The binder covers a surface of a bacterial EVE domain protein where lysines and arginines flank a loop bearing an exposed phenylalanine, with a tryptophan on the adjoining strand.

Target sequence: MSSPRYFFAVFGNPSPPSKDTVESGIYHPHPKFAPFEPRPGDFLLLYCTNGYVRYAKSSPGYGVVVRHDDLTIEYDYHPFPKPFPIKDIRNAFRADDKAKLRNIRFSSHWLFELNKNSFLKAKEFG

Starting design, a helical minibinder of 79 residues: GFEELPDEFSPELFPVAPYIIYDFGLEPLGPSLERIRAALVAIQPHYEAYRAADDAEDDDAGDRLQAEIIRVFSETLLA

The predicted pose of the binder on its target:
């Protein structure tokens, strides 16, 4: 059994239809800008851009991957008691992971791999 | 597709076109590479300002400049 991997999954505007919501447990990563293939048991830190008004610029929770089929990732959603804002995410991430947040406002449906410590530190705040 | 986006723009600008087209429902218009290129050129000075705000972690300025970039890109693409 391989060790779990940790990802940062970026959600954009949940409208129009076929856009993703964090509560649905379904994520469609961009086919060209998210070439990773998460496996069952991998973790997703779920982040919502400014276009996702309900959770703008914050992480409402994390997901545990259940299935990856083509360009669809199904996960079990674990909400944080309180959305975790981008300022705190920047403070939790290792420098190399923080650097991946460049251009985050234009990274909807992108998937970034995270170091374990960045994910665990962020989850600790949530 | 967007596989043929211009190489002379920064790597950060490549994601902007798919984000705007997909999130604002411009796909039915069938954007040409020429129109996408024109839109990327039009946003370049706004994107430079955005990069400065992003580097400074100035979230209010970043939000304003994101909205401006989306507006200019969309208007240029649909012109």
């Amino acid at each position: 059994m391989s060790s779990p991997r940790y990802f940062f999954a970026v959600f954009g505007n949940p409208s129009p239809p076929s856009k993703d919501t964090v509560e649905s447990g379904i994520y469609h990563p961009h086919p060209k800008f998210a070439p990773f293939e998460p496996r069952p048991g991998d973790f997703l830190l779920l982040y919502c851009t400014n276009g996702y008004v309900r959770y703008a610029k914050s992480s409402p929770g994390y997901g545990v991957v259940v299935r990856h089929d083509d360009l669809t990732i199904e996960y079990d959603y674990h909400p944080f008691p309180k959305p975790f804002p981008i300022k705190d995410i920047r403070n939790a991430f290792r420098a190399d992971d923080k650097a991946k947040l460049r251009n985050i406002r234009f990274s909807s449906h992108w998937l970034f791999e995270l170091n374990k410590n960045s994910f665990l530190k962020a989850k600790e705040f949530g | 597709g967007f596989e043929e986006l211009p190489d002379e723009f920064s790597p950060e600008l490549f994601p902007v076109a798919p984000y705007i087209i997909y999130d604002f429902g411009l796909e039915p218009l069938g954007p040409s590479l020429e129109r996408i290129r024109a839109a990327l050129v039009a946003i370049q000075p706004h994107y430079e300002a955005y990069r400065a705000a992003d580097d400074a972690e100035d979230d209010d300025a970043g939000d304003r400049l994101q909205a401006e970039i989306i507006r200019v890109f969309s208007e240029t693409l649909l012109a």

At the outset, the binder's V16, Y19, Y50 and I69 gather around the target's F106, while its D54, D59 and D63 pair with the target's R105. All structures and binding outcomes here come from computation, not measurement. Each step mutates the working design, the best so far, and is carried forward only if it ranks higher.

With P6R/P15Q, in the binder's first and second helices, computed binding goes up. P15 simply rested against the target's W110, whereas Q15 keeps that contact and hydrogen-bonds to N103, S107 and the F106 backbone. R6 only grazes the target's F33. The glutamine seems the likelier contributor, but neither mutation is tested alone. Both enter the working design.

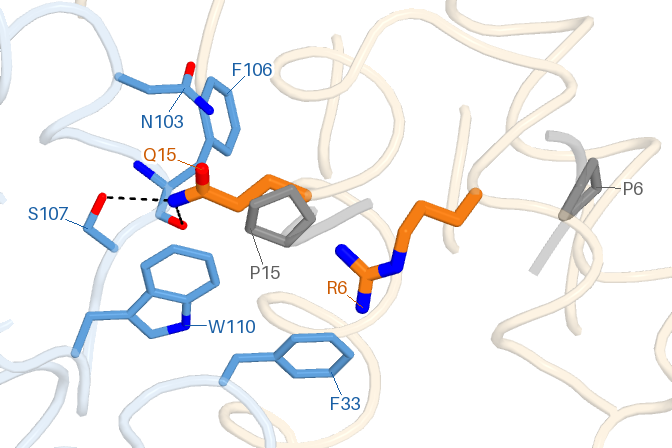
P6R/P15Q near the target's F33, N103, F106, S107 and W110, with old side chains gray, new ones orange and target residues blue. Here and below, any dashes link polar atoms that lie close in one sampled model; the text goes by what most predictions agree on, which may be fewer bonds.

E12Y/D55Y, in the second and third helices, leaves the ranking about level. Both acids formed salt bridges with the target's R102. Now Y12 lies against the target's N103, retaining a backbone hydrogen bond, and Y55 against R102. Aromatic packing and new hydrogen bonds elsewhere may offset the lost charge pairs.

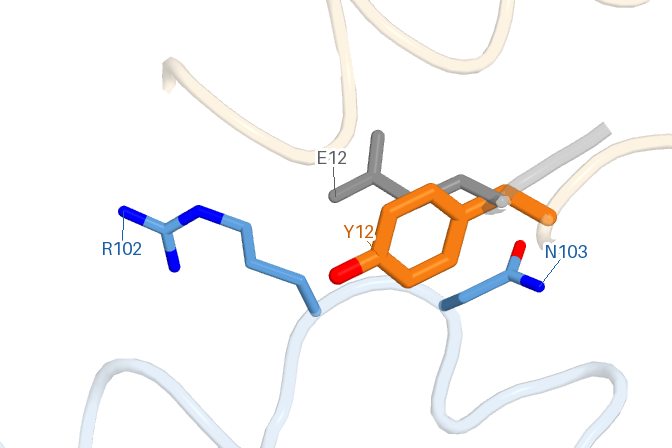
E12Y with the target's R102 and N103.

V16I, in the second helix, makes little predicted difference. Isoleucine meets the target's F106 as valine did, and its extra carbon finds no new partner.

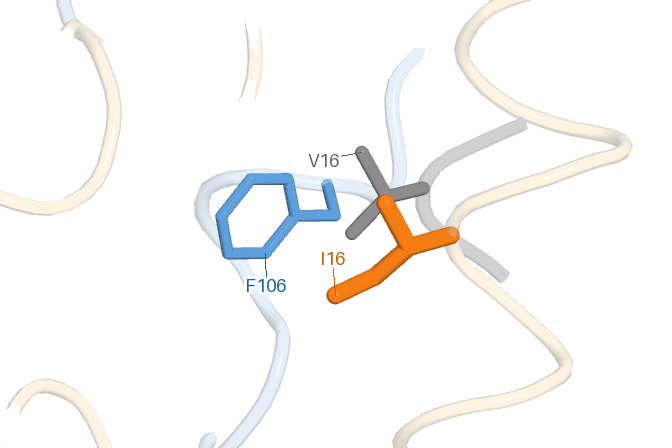
V16I with the target's F106.

After Q15K/Y22V, both in the second helix, computed binding holds steady. K15 still touches the target's N103 and W110 and bonds to S107, but gives up the hydrogen bonds to N103 and the F106 backbone. V22 loses the tyrosine's contact with the target's H30 and just brushes P17. New bonds from the binder's D23 may compensate.

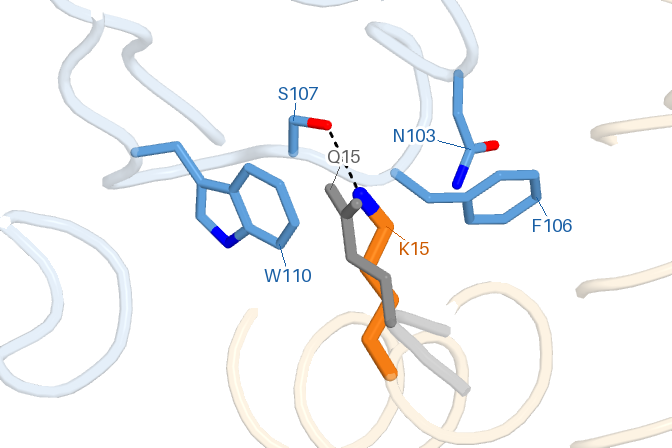
Q15K with the target's N103, F106, S107 and W110.

F24N/D63K ranks lower. D63, in the fourth helix, formed salt bridges with the target's K57 and R105, while lysine hardly reaches R105 and the binder shifts position. Residue 24 had little contact before and has no steady contact afterward. Charge repulsion at 63 is a plausible cause, though this pair does not isolate it.

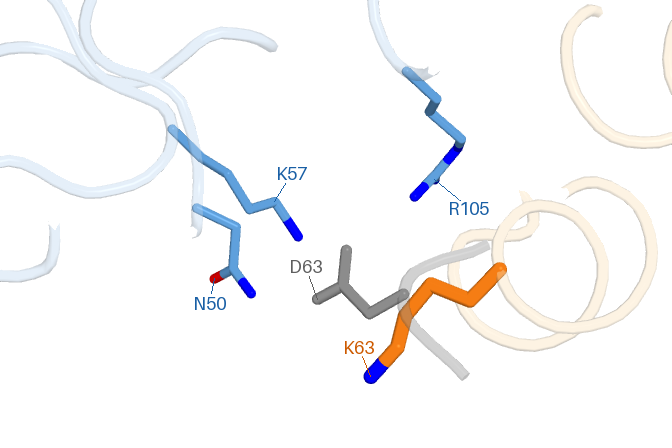
D63K with the target's N50, K57 and R105.

D63Q alone also weakens the modelled interaction. Glutamine hydrogen-bonds to the target's N50, but the salt bridges to K57 and R105 disappear. A neutral amide appears a poor substitute for an acid between these positive side chains.

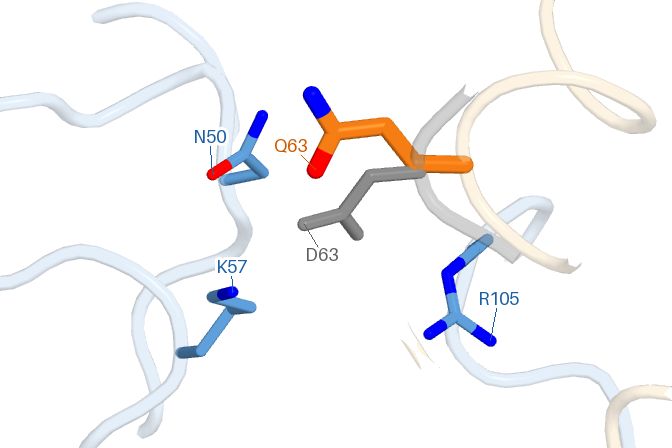
D63Q with the target's N50, K57 and R105.

D59E, also in the fourth helix, scores about even with the working design. The longer acid preserves the pairing with the target's R90 and R105 and reaches K57 too. That addition brings no evident benefit, perhaps because the binder's D63 already engages the lysine.

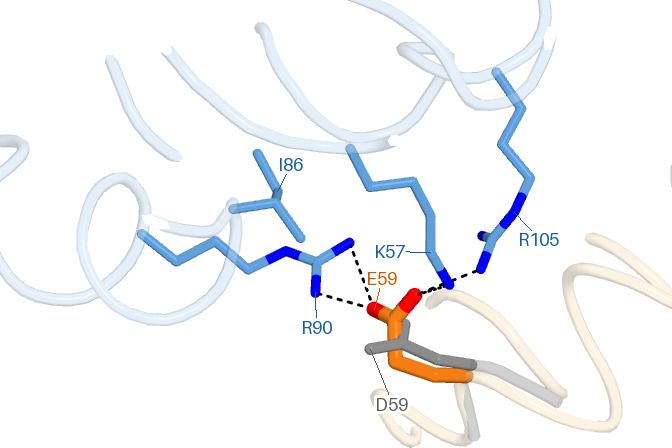
D59E with the target's K57, R90 and R105.

For Q15E/R51T, the prediction is essentially unchanged. E15 loses the glutamine's hydrogen bonds and only skims the target's N103 and W110. In the third helix, T51 stays in contact with the target's R102 while removing a positive charge from beside it. A loss and a relief of repulsion may be cancelling.

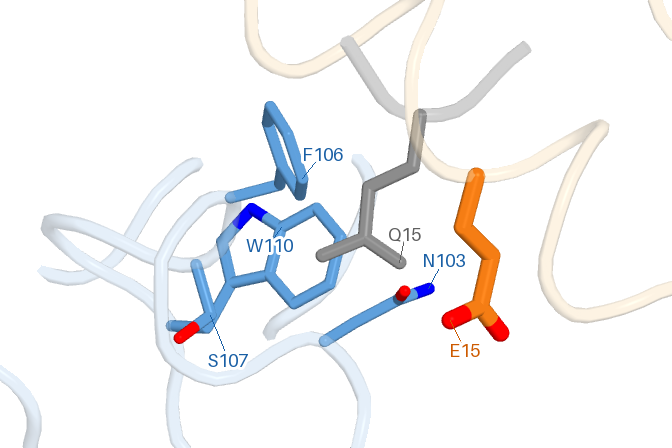
Q15E with the target's N103, F106, S107 and W110.

P18E, in the second helix, brings a predicted gain. Proline leaned on the target's F33, whereas glutamate forms a salt bridge with neighbouring K32. Matching that lysine's charge probably accounts for the gain, which comes even as the binder's E12 loses its bridge to R102. E18 joins the working design.

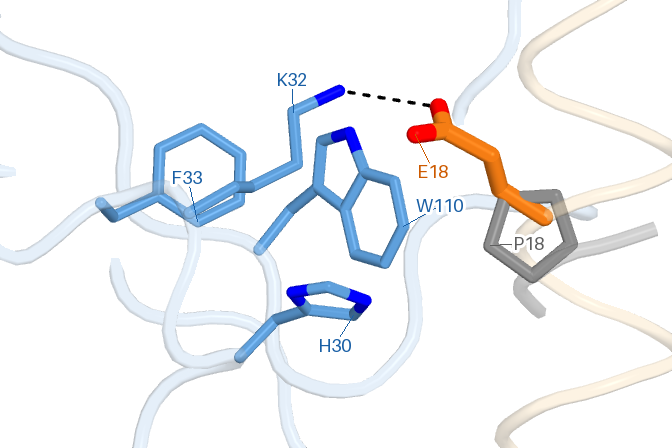
P18E with the target's H30, K32, F33 and W110.

D23E/D63W ranks about the same. In the second helix, either acid at 23 makes only glancing contact with the target's S108 and H109. W63 gives up the salt bridges but spreads across the target's T49, N50, K57 and R105. So broad a contact may make up for the missing charge, although the mutations are not separated.

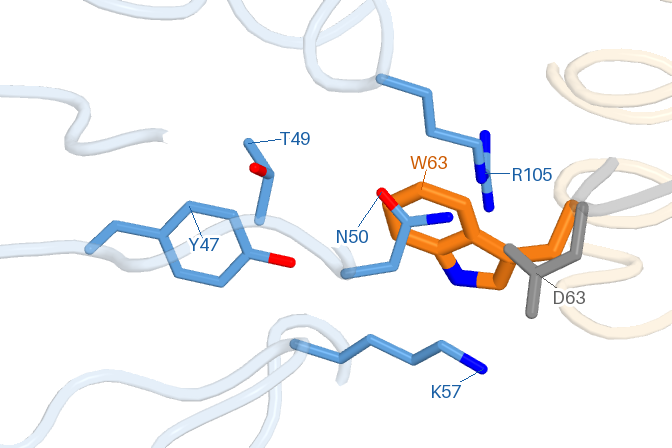
D63W with the target's T49, N50, K57 and R105.

With E12D, computed binding stays where it was. The shorter acid keeps the backbone hydrogen bond with the target's N103 and restores a salt bridge to R102, which suggests that this bridge is worth little.

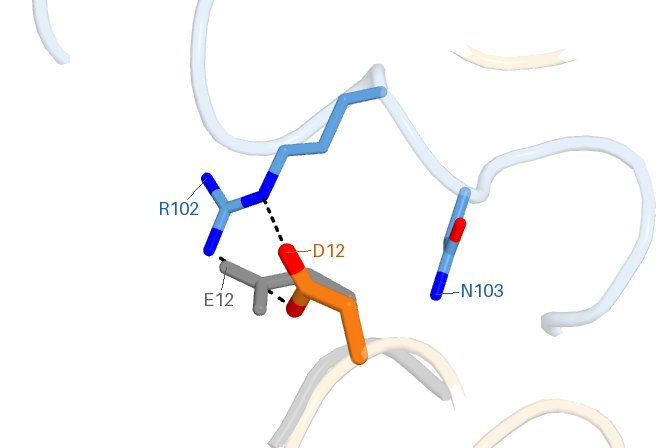
E12D with the target's R102 and N103.

D55E yields neither a predicted gain nor a loss. Aspartate was only just in reach of the target's R102, and glutamate has no lasting partner, as might be expected at the rim of an interface.

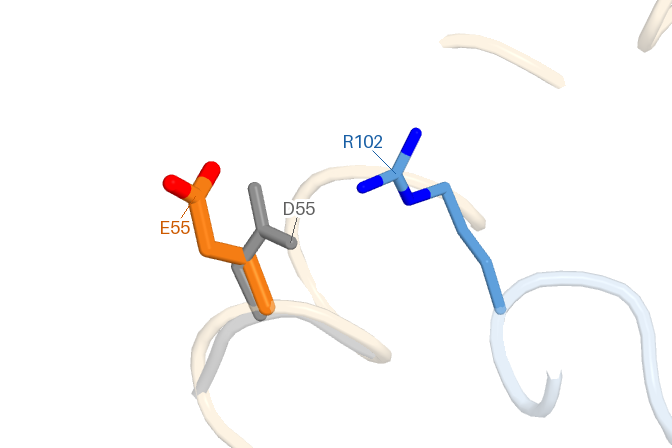
D55E with the target's R102.

D23N strengthens the modelled interaction. Where aspartate only brushed the target's S108 and H109, asparagine hydrogen-bonds to the S108 backbone. An amide can donate a hydrogen bond as a carboxylate cannot, and costs less to remove from water, either of which could help here. The working design takes on N23.

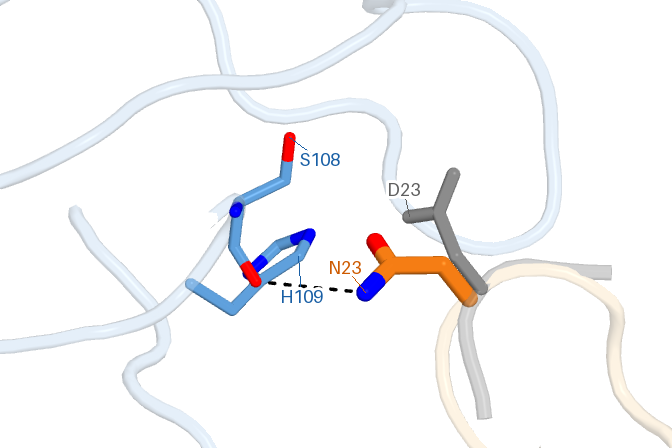
D23N with the target's S108 and H109.

V16I, tried on this updated design, scores below it. Both side chains again touch the target's F106, while the binder's Y50 loses a hydrogen bond to the R102 backbone. The contacts do not clearly explain why a previously neutral mutation now carries a cost.

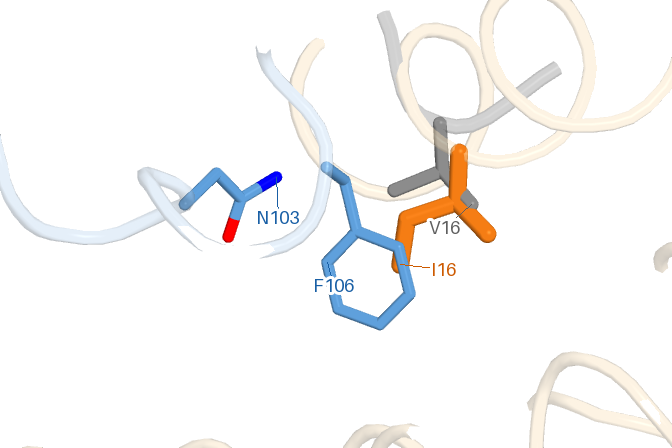
V16I with the target's N103 and F106.

With V16K, computed binding goes down sharply. Lysine still touches the target's F106 and bonds to N103, but the binder's E12 and Y47 lose their own hydrogen bonds to N103. A long, charged side chain probably disrupts a snug nonpolar site. Together with the isoleucine results, this suggests little room beyond valine.

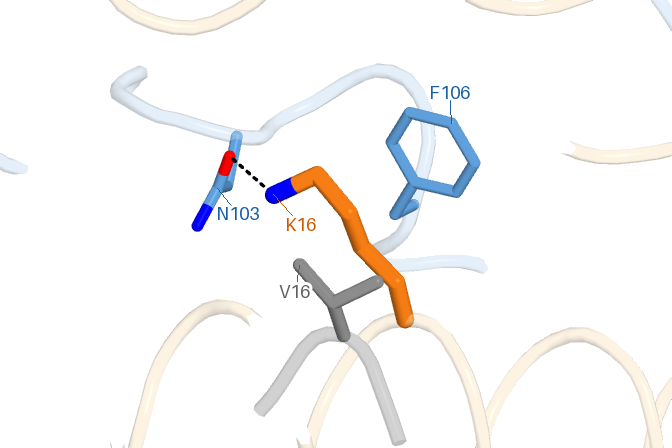
V16K with the target's N103 and F106.

D54K, in the third helix, causes a large predicted loss. Aspartate formed salt bridges with the target's R90 and R105, and lysine puts a positive charge next to those same arginines. Contact with R102 survives, so the switch from attraction to repulsion is the likely cause.

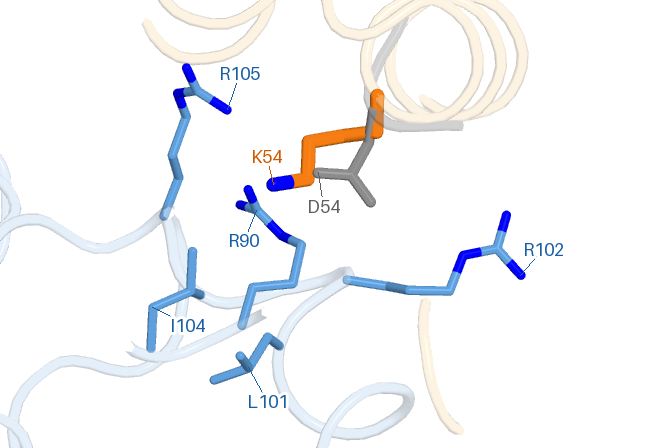
D54K with the target's R90, R102 and R105.

D63L ranks lower than the working design. Leucine forfeits the salt bridges with the target's K57 and R105 and only grazes N50 and R105. It offers neither the charge of aspartate nor the broad contact of tryptophan, which may explain the decline.

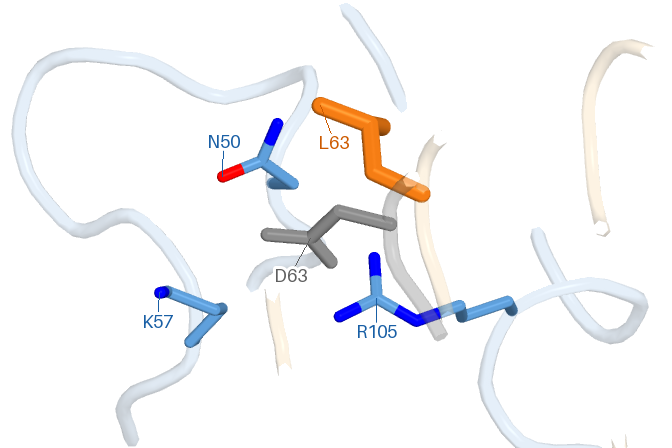
D63L with the target's N50, K57 and R105.

Y19R, in the second helix, leaves the modelled interaction about as strong. Tyrosine lay against the target's F106 and S108. Arginine keeps the F106 contact, extends to W110 and F112, and hydrogen-bonds to S107. Meanwhile the binder's Q15 loses its bond to the F106 backbone, so the changes may balance.

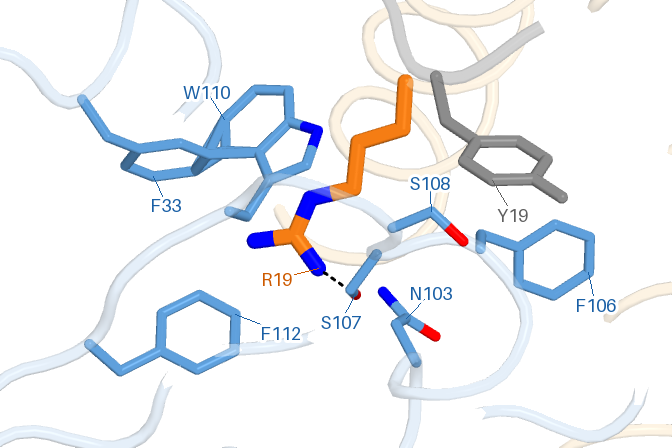
Y19R with the target's F106, S107, S108, W110 and F112.

The best design overall carries P6R/P15Q/P18E/D23N. It ranks far above the starting design, and its interface is predicted with confidence.

Final sequence: GFEELRDEFSPELFQVAEYIIYNFGLEPLGPSLERIRAALVAIQPHYEAYRAADDAEDDDAGDRLQAEIIRVFSETLLA

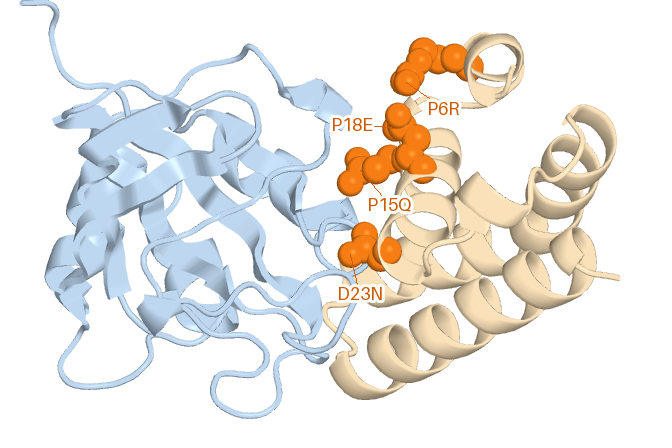
The final complex, with the target pale blue, the binder pale orange and the side chains that differ from the start as orange spheres.

Against this target, the predictions favor a binder that surrounds F106 with nonpolar side chains and meets the nearby positive charges with acids. The binder's V16, Y19, Y50 and I69 provide the nonpolar contact. Position 16 does best with compact valine, whereas 19 tolerates arginine. Aspartates at binder positions 54 and 63 suit the target's cluster of K57, R90 and R105, and either acid serves at 59.

Along the binder's second helix, the predictions favor glutamate at 18, facing the target's K32, and asparagine at 23, facing the S108 backbone. Glutamine at 15 bonds with the target's N103 and S107, though its gain is shared with R6 and its replacements, in paired mutations, rank about level. Binder positions 12 and 55, near the target's R102, appear permissive. The substitutions predicted to do most harm are lysine at 16 or 54, and glutamine or leucine in place of the acid at 63 is also best avoided.